Mutating a minibinder against a Priestia DUF2533 family protein

The starting design was a 94-residue helical minibinder, and its target was a DUF2533 family protein from Priestia, possibly a single domain of it. Every structure and outcome here came from computation, not from an assay.

Target sequence: MSVHKEISAHSKKQHELVRAFASLEARREQAIEAAVLLCKEGKPFSVDGINAVTAEINELSQKYTIIPGRKVVTEEMVKEYVARI

Starting design: SKEEAIEKFVKIIKSDPKLKKKFKALKRKLRRKERRGFISDEDLEKEFRFIARDYFREYLKNNKKGESAIKDYYEIINSIKPFKNPEKFFKKLD

The binder sat on the target mainly through its second and third helices and the loop between them. In that loop, Phe38 rested among the target's Ile32, Val73, Met77, Val78 and Tyr81. On the third helix, Phe50 covered another hydrophobic patch, formed by the target's Leu17, Val18, Phe21, Ile66, Ile67 and Pro68. Between them, the binder's Asp43, Lys46 and Glu47 met the target loop running from Thr65 to Arg70. Each round mutated the best design so far, called the template.

Round 1 tried D43H, and the variant was predicted to bind the target far worse. Asp43, on the binder's third helix, had hydrogen-bonded to the backbone of the target's Gly69. Histidine touched Gly69 without that bond, and the binder's Asp54 also lost its hydrogen bond to the target's His15. The ring may have fitted poorly against the loop, though these changes did not fully explain so large a drop.

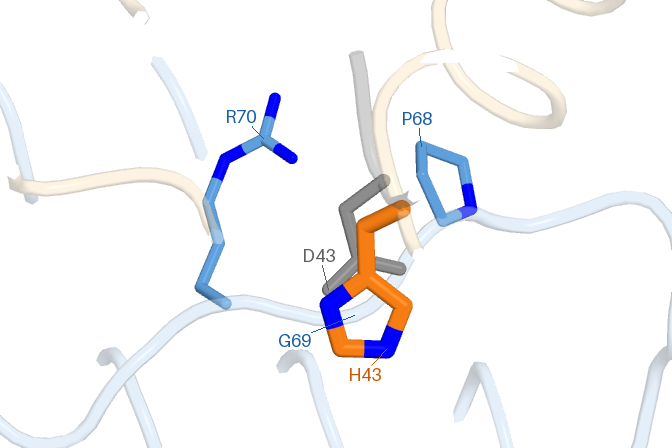
D43H beside the target's Pro68, Gly69 and Arg70, with the old side chain gray, the new one orange and target residues blue. Throughout, dashed lines are the polar contacts of just the one model drawn; the text goes by what most predictions agree on, which may be fewer bonds.

In round 2, R36Q came out equivalent to the template in predicted binding. At the end of the binder's second helix, glutamine gave up arginine's salt bridge to the target's Glu29 and its contact with Ile32. It still lay against Tyr81 and kept a backbone hydrogen bond with Arg84, so the charge seemed dispensable. The template stayed.

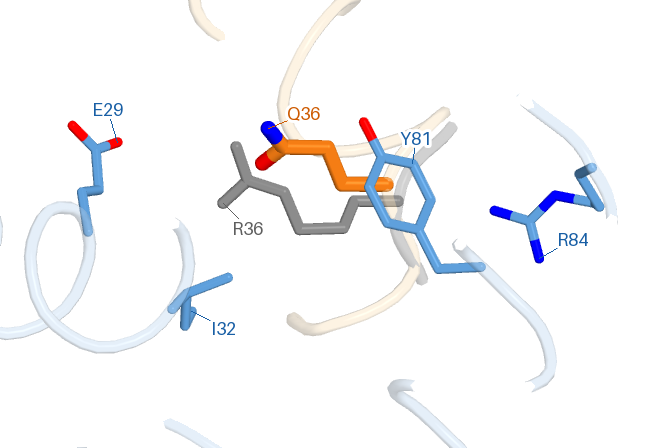
R36Q with the target's Glu29, Ile32, Tyr81 and Arg84.

In round 3, the K2E form of the binder was expected to grip the target about as tightly. Neither lysine nor glutamate at this first-helix position made lasting contact with the target, which probably explained why reversing the charge mattered so little. It was not kept.

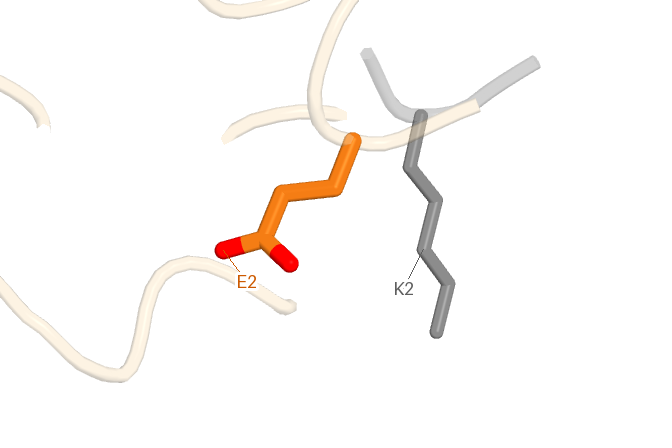
K2E, with no target residue near enough to draw.

Round 4 made G66N, which, according to the prediction, left the binder no better or worse at holding the target. The position lay in the loop before the binder's fourth helix, and neither residue engaged the target steadily. The template was unchanged.

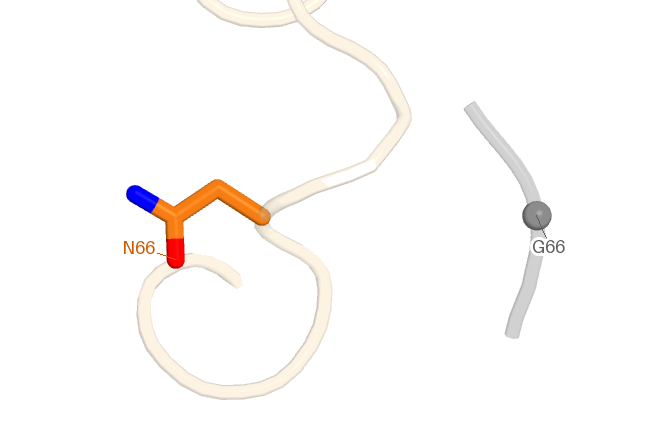
G66N, with the old binder overlaid on the new pose and no target residue close enough to show.

Round 5 compared E47K with the template, and the better predicted binder was the template, by a wide margin. The binder's Glu47 had lain against the target's Phe21 and Pro68 and formed a salt bridge with Arg70, despite the like charge of nearby Glu25. With lysine, no reliable binding arrangement emerged. An attraction to Arg70 had presumably become a repulsion.

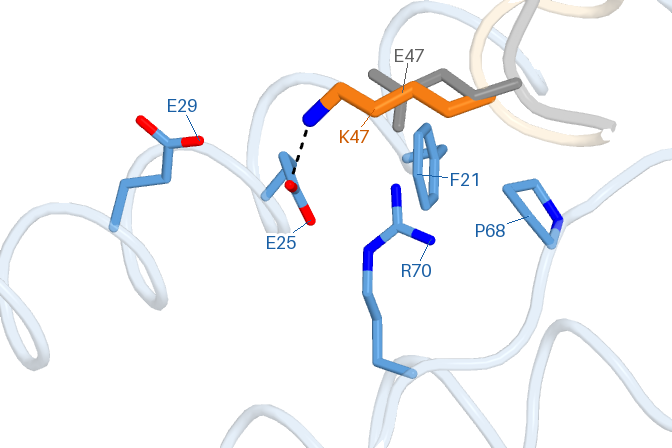
E47K among the target's Phe21, Glu25, Glu29, Pro68 and Arg70.

The round 6 variant, K46R/F50Y/G66E/Y73K, was predicted to bind far worse. Arg46 kept lysine's hydrogen bonds to the backbone of the target's Thr65 and Ile67, while binder positions 66 and 73 had no steady contact before or after. Tyr50 hydrogen-bonded to the backbone of the target's Leu17 and Val18 but lost phenylalanine's packing against Leu17, Phe21 and Pro68. A hydroxyl in this hydrophobic patch was the likeliest culprit, although it was not tested alone.

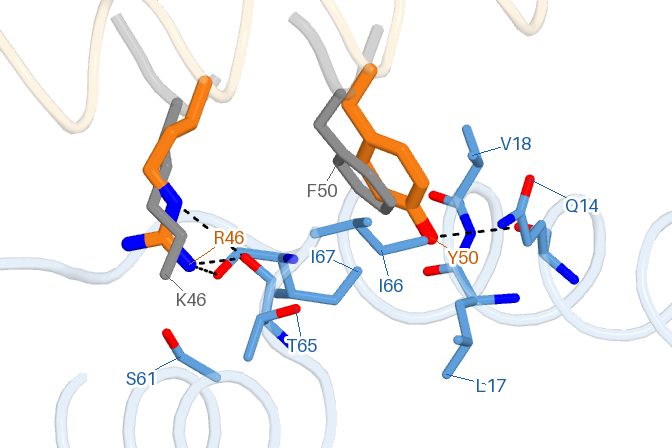
F50Y and K46R near the target's Leu17, Val18, Thr65, Ile66 and Ile67.

In round 7, R53T/E67L/Y73P/I77V was computed to be roughly equivalent to the template. On the binder's third helix, Thr53 traded arginine's contact with the target's Ile66 for a hydrogen bond to Gln14. The other mutations lay in the fourth helix and made no lasting target contact, even the normally helix-disrupting proline. None was carried forward.

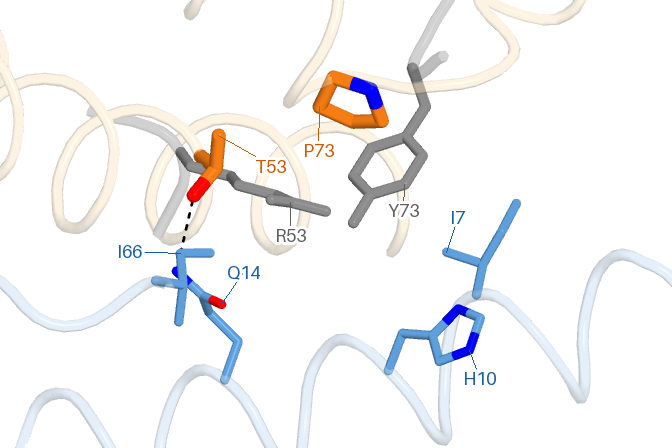
R53T and Y73P with the target's Ile7, His10, Gln14 and Ile66.

In round 8, the R57L form was predicted to grip the target more tightly. Arg57, on the binder's third helix, had touched the target's Ser11 and hydrogen-bonded to His15. Leucine instead nestled against His10, Ser11 and Gln14, and the binder's Phe50 and Asp54 gained contact with Gln14 too. A compact nonpolar side chain may have let the helices sit closer, since even polar target residues offer carbon surfaces to pack against. R57L became the template.

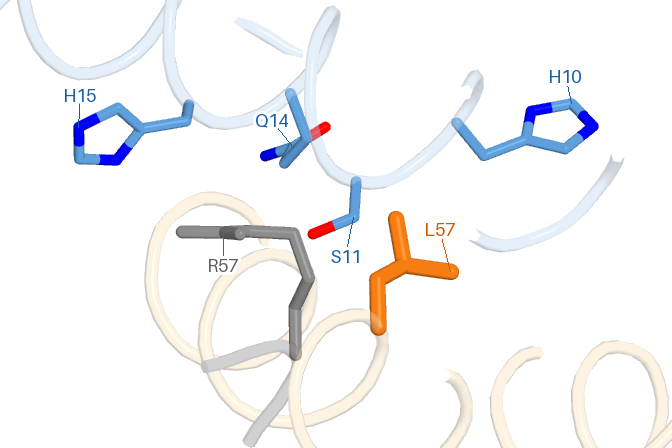
R57L against the target's His10, Ser11, Gln14 and His15.

Round 9 introduced D43I/F50S/D54F/L57R, which, according to the prediction, made the binder much worse at holding the target. No dependable pose was found. Along the binder's third helix, the mutations removed the side chain bonded to the target's Gly69, shrank Phe50 to a small polar residue, put a bulky ring near the target's Gln14 and Val18, and undid R57L. Emptying the Phe50 patch was a plausible cause, but the effects could not be separated.

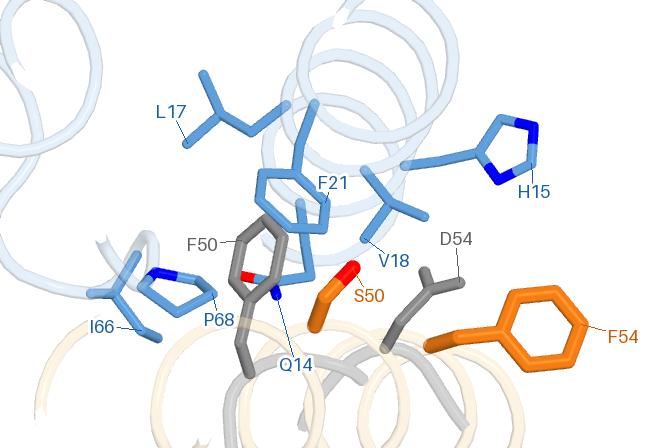
F50S and D54F, overlaid on the earlier design's pose, near the target's Gln14, His15, Leu17, Val18 and Phe21.

Round 10 set F38T/L57F/K64R/G66D against the template, and predicted binding strongly favored the template. The variant's placement was too uncertain to read contacts from. Threonine was probably too small to replace the binder's Phe38 between the target's Ile32 and Tyr81, and Phe57 may have crowded the target's His10 and Gln14. Binder loop positions 64 and 66 had made little or no contact.

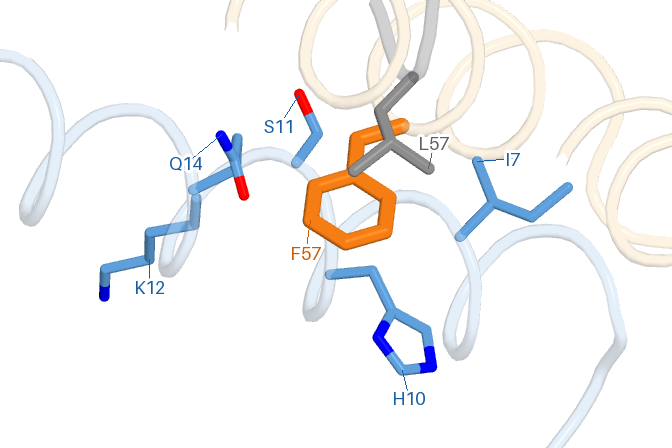
L57F, overlaid on the earlier design's pose, beside the target's Ile7, His10, Ser11 and Gln14.

In round 11, the R36N/G37W/I51S/R53N variant was predicted to bind worse. The binder's Asn36 hydrogen-bonded to the target's Tyr81 but lost the links to Glu29, Glu33 and Arg84. Trp37 reached the target's Arg28, Glu29, Ile32 and Glu33, giving up glycine's backbone bond with Lys71. Ser51 lost isoleucine's contact with the target's Val18, while Asn53 kept arginine's partners. The added tryptophan surface apparently did not make up for a rearranged loop and lost packing, though no single mutation could be blamed.

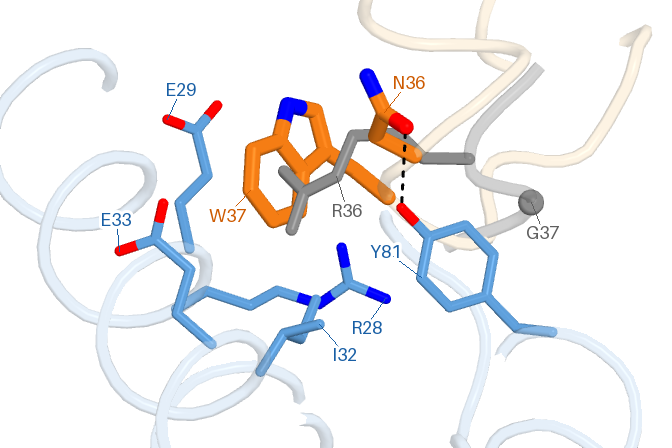
G37W and R36N, with the old binder overlaid on the new pose, near the target's Arg28, Glu29, Ile32, Glu33 and Tyr81.

In round 12, R36Q/I39V/R53T/S68E came out better than the template in predicted binding. The binder's Gln36 stayed with the target's Tyr81 and Arg84, Val39 touched Arg70 as isoleucine had, and Thr53 kept only its packing against Gln14. Glu68 made no steady contact. Although position 36 lost its salt bridges, the binder's Arg32 and Lys33 now paired with the target's Glu29, perhaps compensating. R36Q had been neutral alone on the starting design, and the contacts did not show which mutation was responsible. The whole set entered the template.

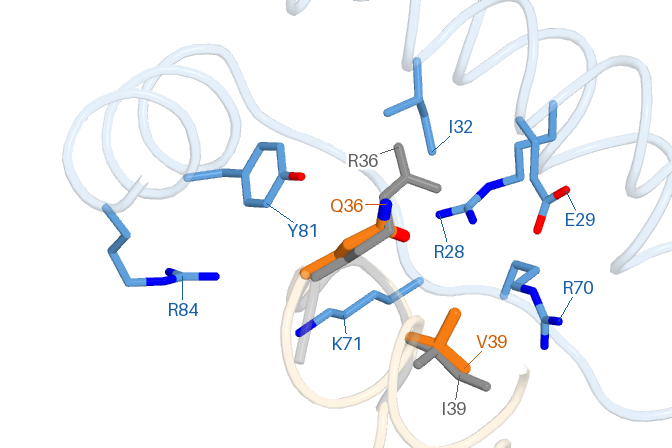
R36Q and I39V near the target's Glu29, Ile32, Arg70, Tyr81 and Arg84.

In round 13, the F38Y/D43M/I51L/K61M form was expected to grip about as tightly as the template. The binder's Tyr38 kept all of phenylalanine's partners, Leu51 still touched the target's Val18, and Met61 settled against Ile7 and Ser8. Met43 lost the hydrogen bond to the target's Gly69 but spread along Gly69, Arg70 and Lys71. That bond was thus not essential here, and flexible methionine may have fitted where histidine had not. The template stayed.

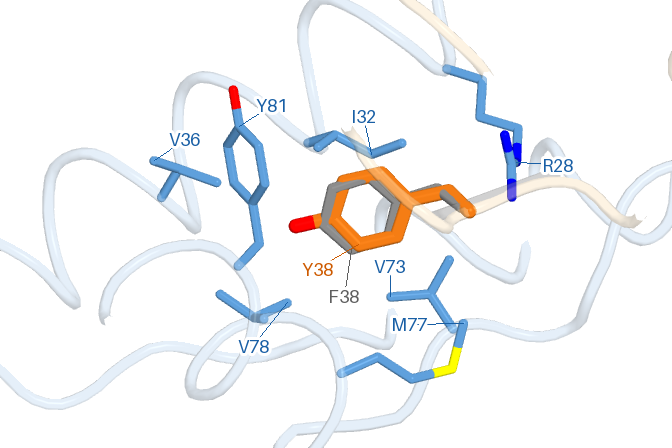
F38Y among the target's Arg28, Ile32, Val73, Met77, Val78 and Tyr81.

Round 14 made Q36H/E47A/Y74W/I77L, which, according to the prediction, left the binder far worse at holding the target. It yielded no trustworthy pose. Alanine could not form Glu47's salt bridge to the target's Arg70, a likely cause given round 5. However, histidine also replaced the binder residue beside the target's Tyr81, and the fourth helix was altered where it now touched the target, with Tyr74 on Val3 and Glu6 and Ile77 on His10.

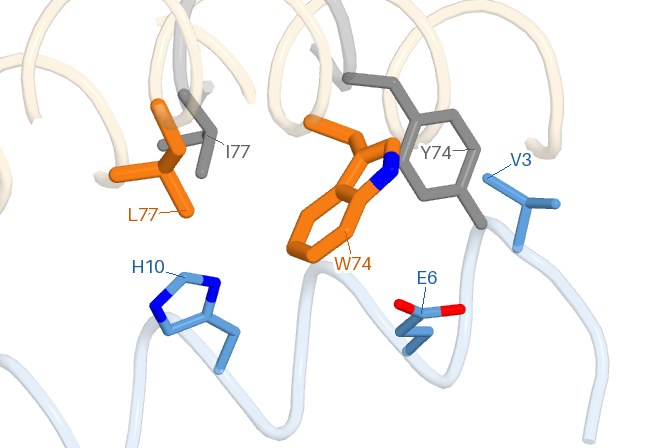
Y74W and I77L, overlaid on the earlier design's pose, by the target's Val3, Glu6 and His10.

Round 15 compared Q36S/F50L/L60M/Y74R with the template, and the template was the better predicted binder. The binder's Ser36 kept glutamine's contacts. Leu50 still reached the target's Val18, Phe21, Ile66 and Ile67 but no longer packed against Gln14, Leu17 or Pro68. Met60 lost touch with the target's Ile7, and Arg74 with Val3 and Glu6. Thinner packing at several sites probably shared the blame.

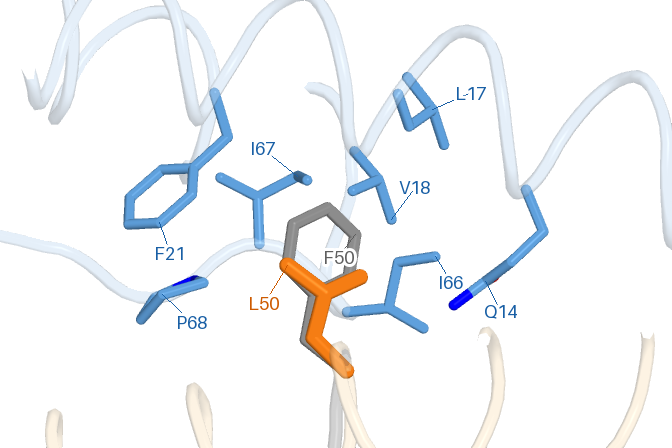
F50L with the target's Gln14, Leu17, Val18, Phe21, Ile66 and Pro68.

The round 16 variant, F38L/F50Y/Y73M/I77V, was predicted to bind far worse, and could not be placed reliably. Both of the binder's interface phenylalanines changed, one losing its ring and the other gaining a hydroxyl, as in round 6. Methionine also removed the side chain that had hydrogen-bonded to the target's His10, and Val77 offered that histidine less surface. Any of these could have contributed.

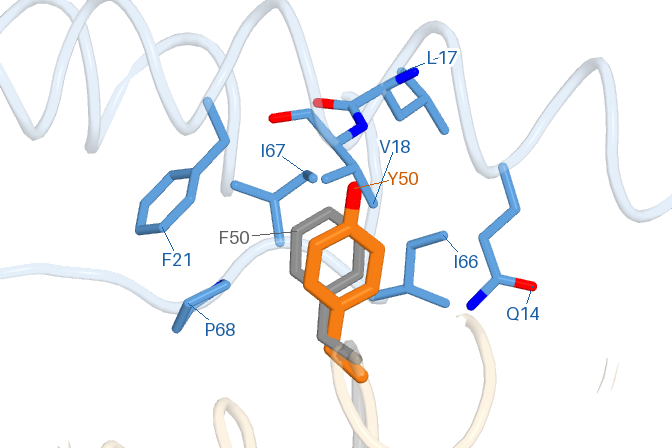
F50Y facing the target's Leu17, Val18, Phe21, Ile66, Ile67 and Pro68.

In round 17, F38K came out far worse than the template in predicted binding. Lysine only grazed the target's Ile32, abandoning Val73, Met77, Val78 and Tyr81 and the backbone bond with Arg28. The binder's Arg32 and Lys33 also lost their salt bridges to the target's Glu29. This single mutation suggested that a ring seated in the hydrophobic pocket held the neighboring contacts in place.

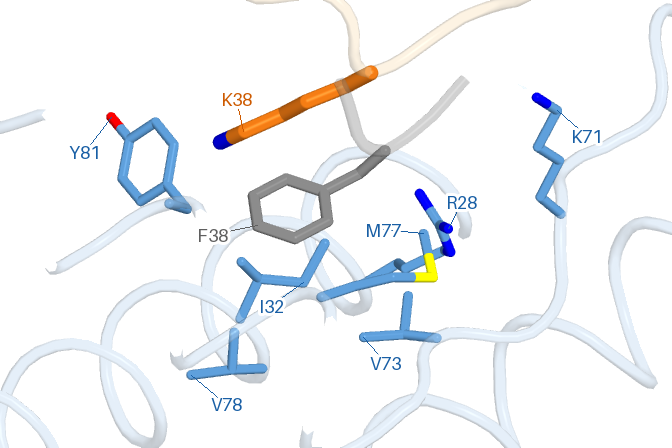
F38K with the target's Arg28, Ile32, Val73, Met77, Val78 and Tyr81.

The best design overall was the round 12 template, carrying R36Q/I39V/R53T/R57L/S68E. It was predicted to bind better than the starting design, with a confidently modelled interface.

Final design: SKEEAIEKFVKIIKSDPKLKKKFKALKRKLRRKERQGFVSDEDLEKEFRFIATDYFLEYLKNNKKGEEAIKDYYEIINSIKPFKNPEKFFKKLD

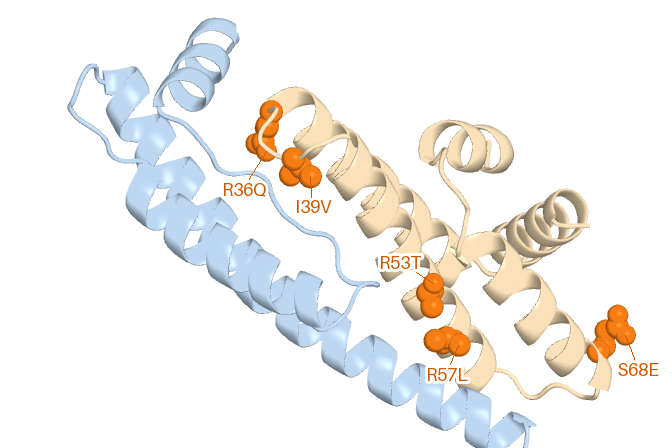
The final complex, with the target pale blue, the binder pale orange and side chains that differ from the start as orange spheres.

The predictions favored a binder that filled both hydrophobic patches with aromatic rings. Binder position 38, among the target's Ile32, Val73, Met77, Val78 and Tyr81, suited phenylalanine and tolerated tyrosine in one combination. Position 50, over the target's Leu17, Val18, Phe21 and Ile66 to Pro68, did best with phenylalanine, though its replacements were only tested alongside other mutations. Between the patches, the predictions favored glutamate at binder position 47 to pair with the target's Arg70, and aspartate, or possibly methionine, at 43 beside Gly69. Leucine at 57, against the target's His10, Ser11 and Gln14, was the only mutation to improve predicted binding on its own.

Binder position 36 did not need a charge, and positions away from the target tolerated the single changes tried. The clearest things to avoid were lysine at 38 or 47 and histidine at 43. On weaker evidence, the predictions also disfavored small side chains in either patch and a hydroxyl at 50.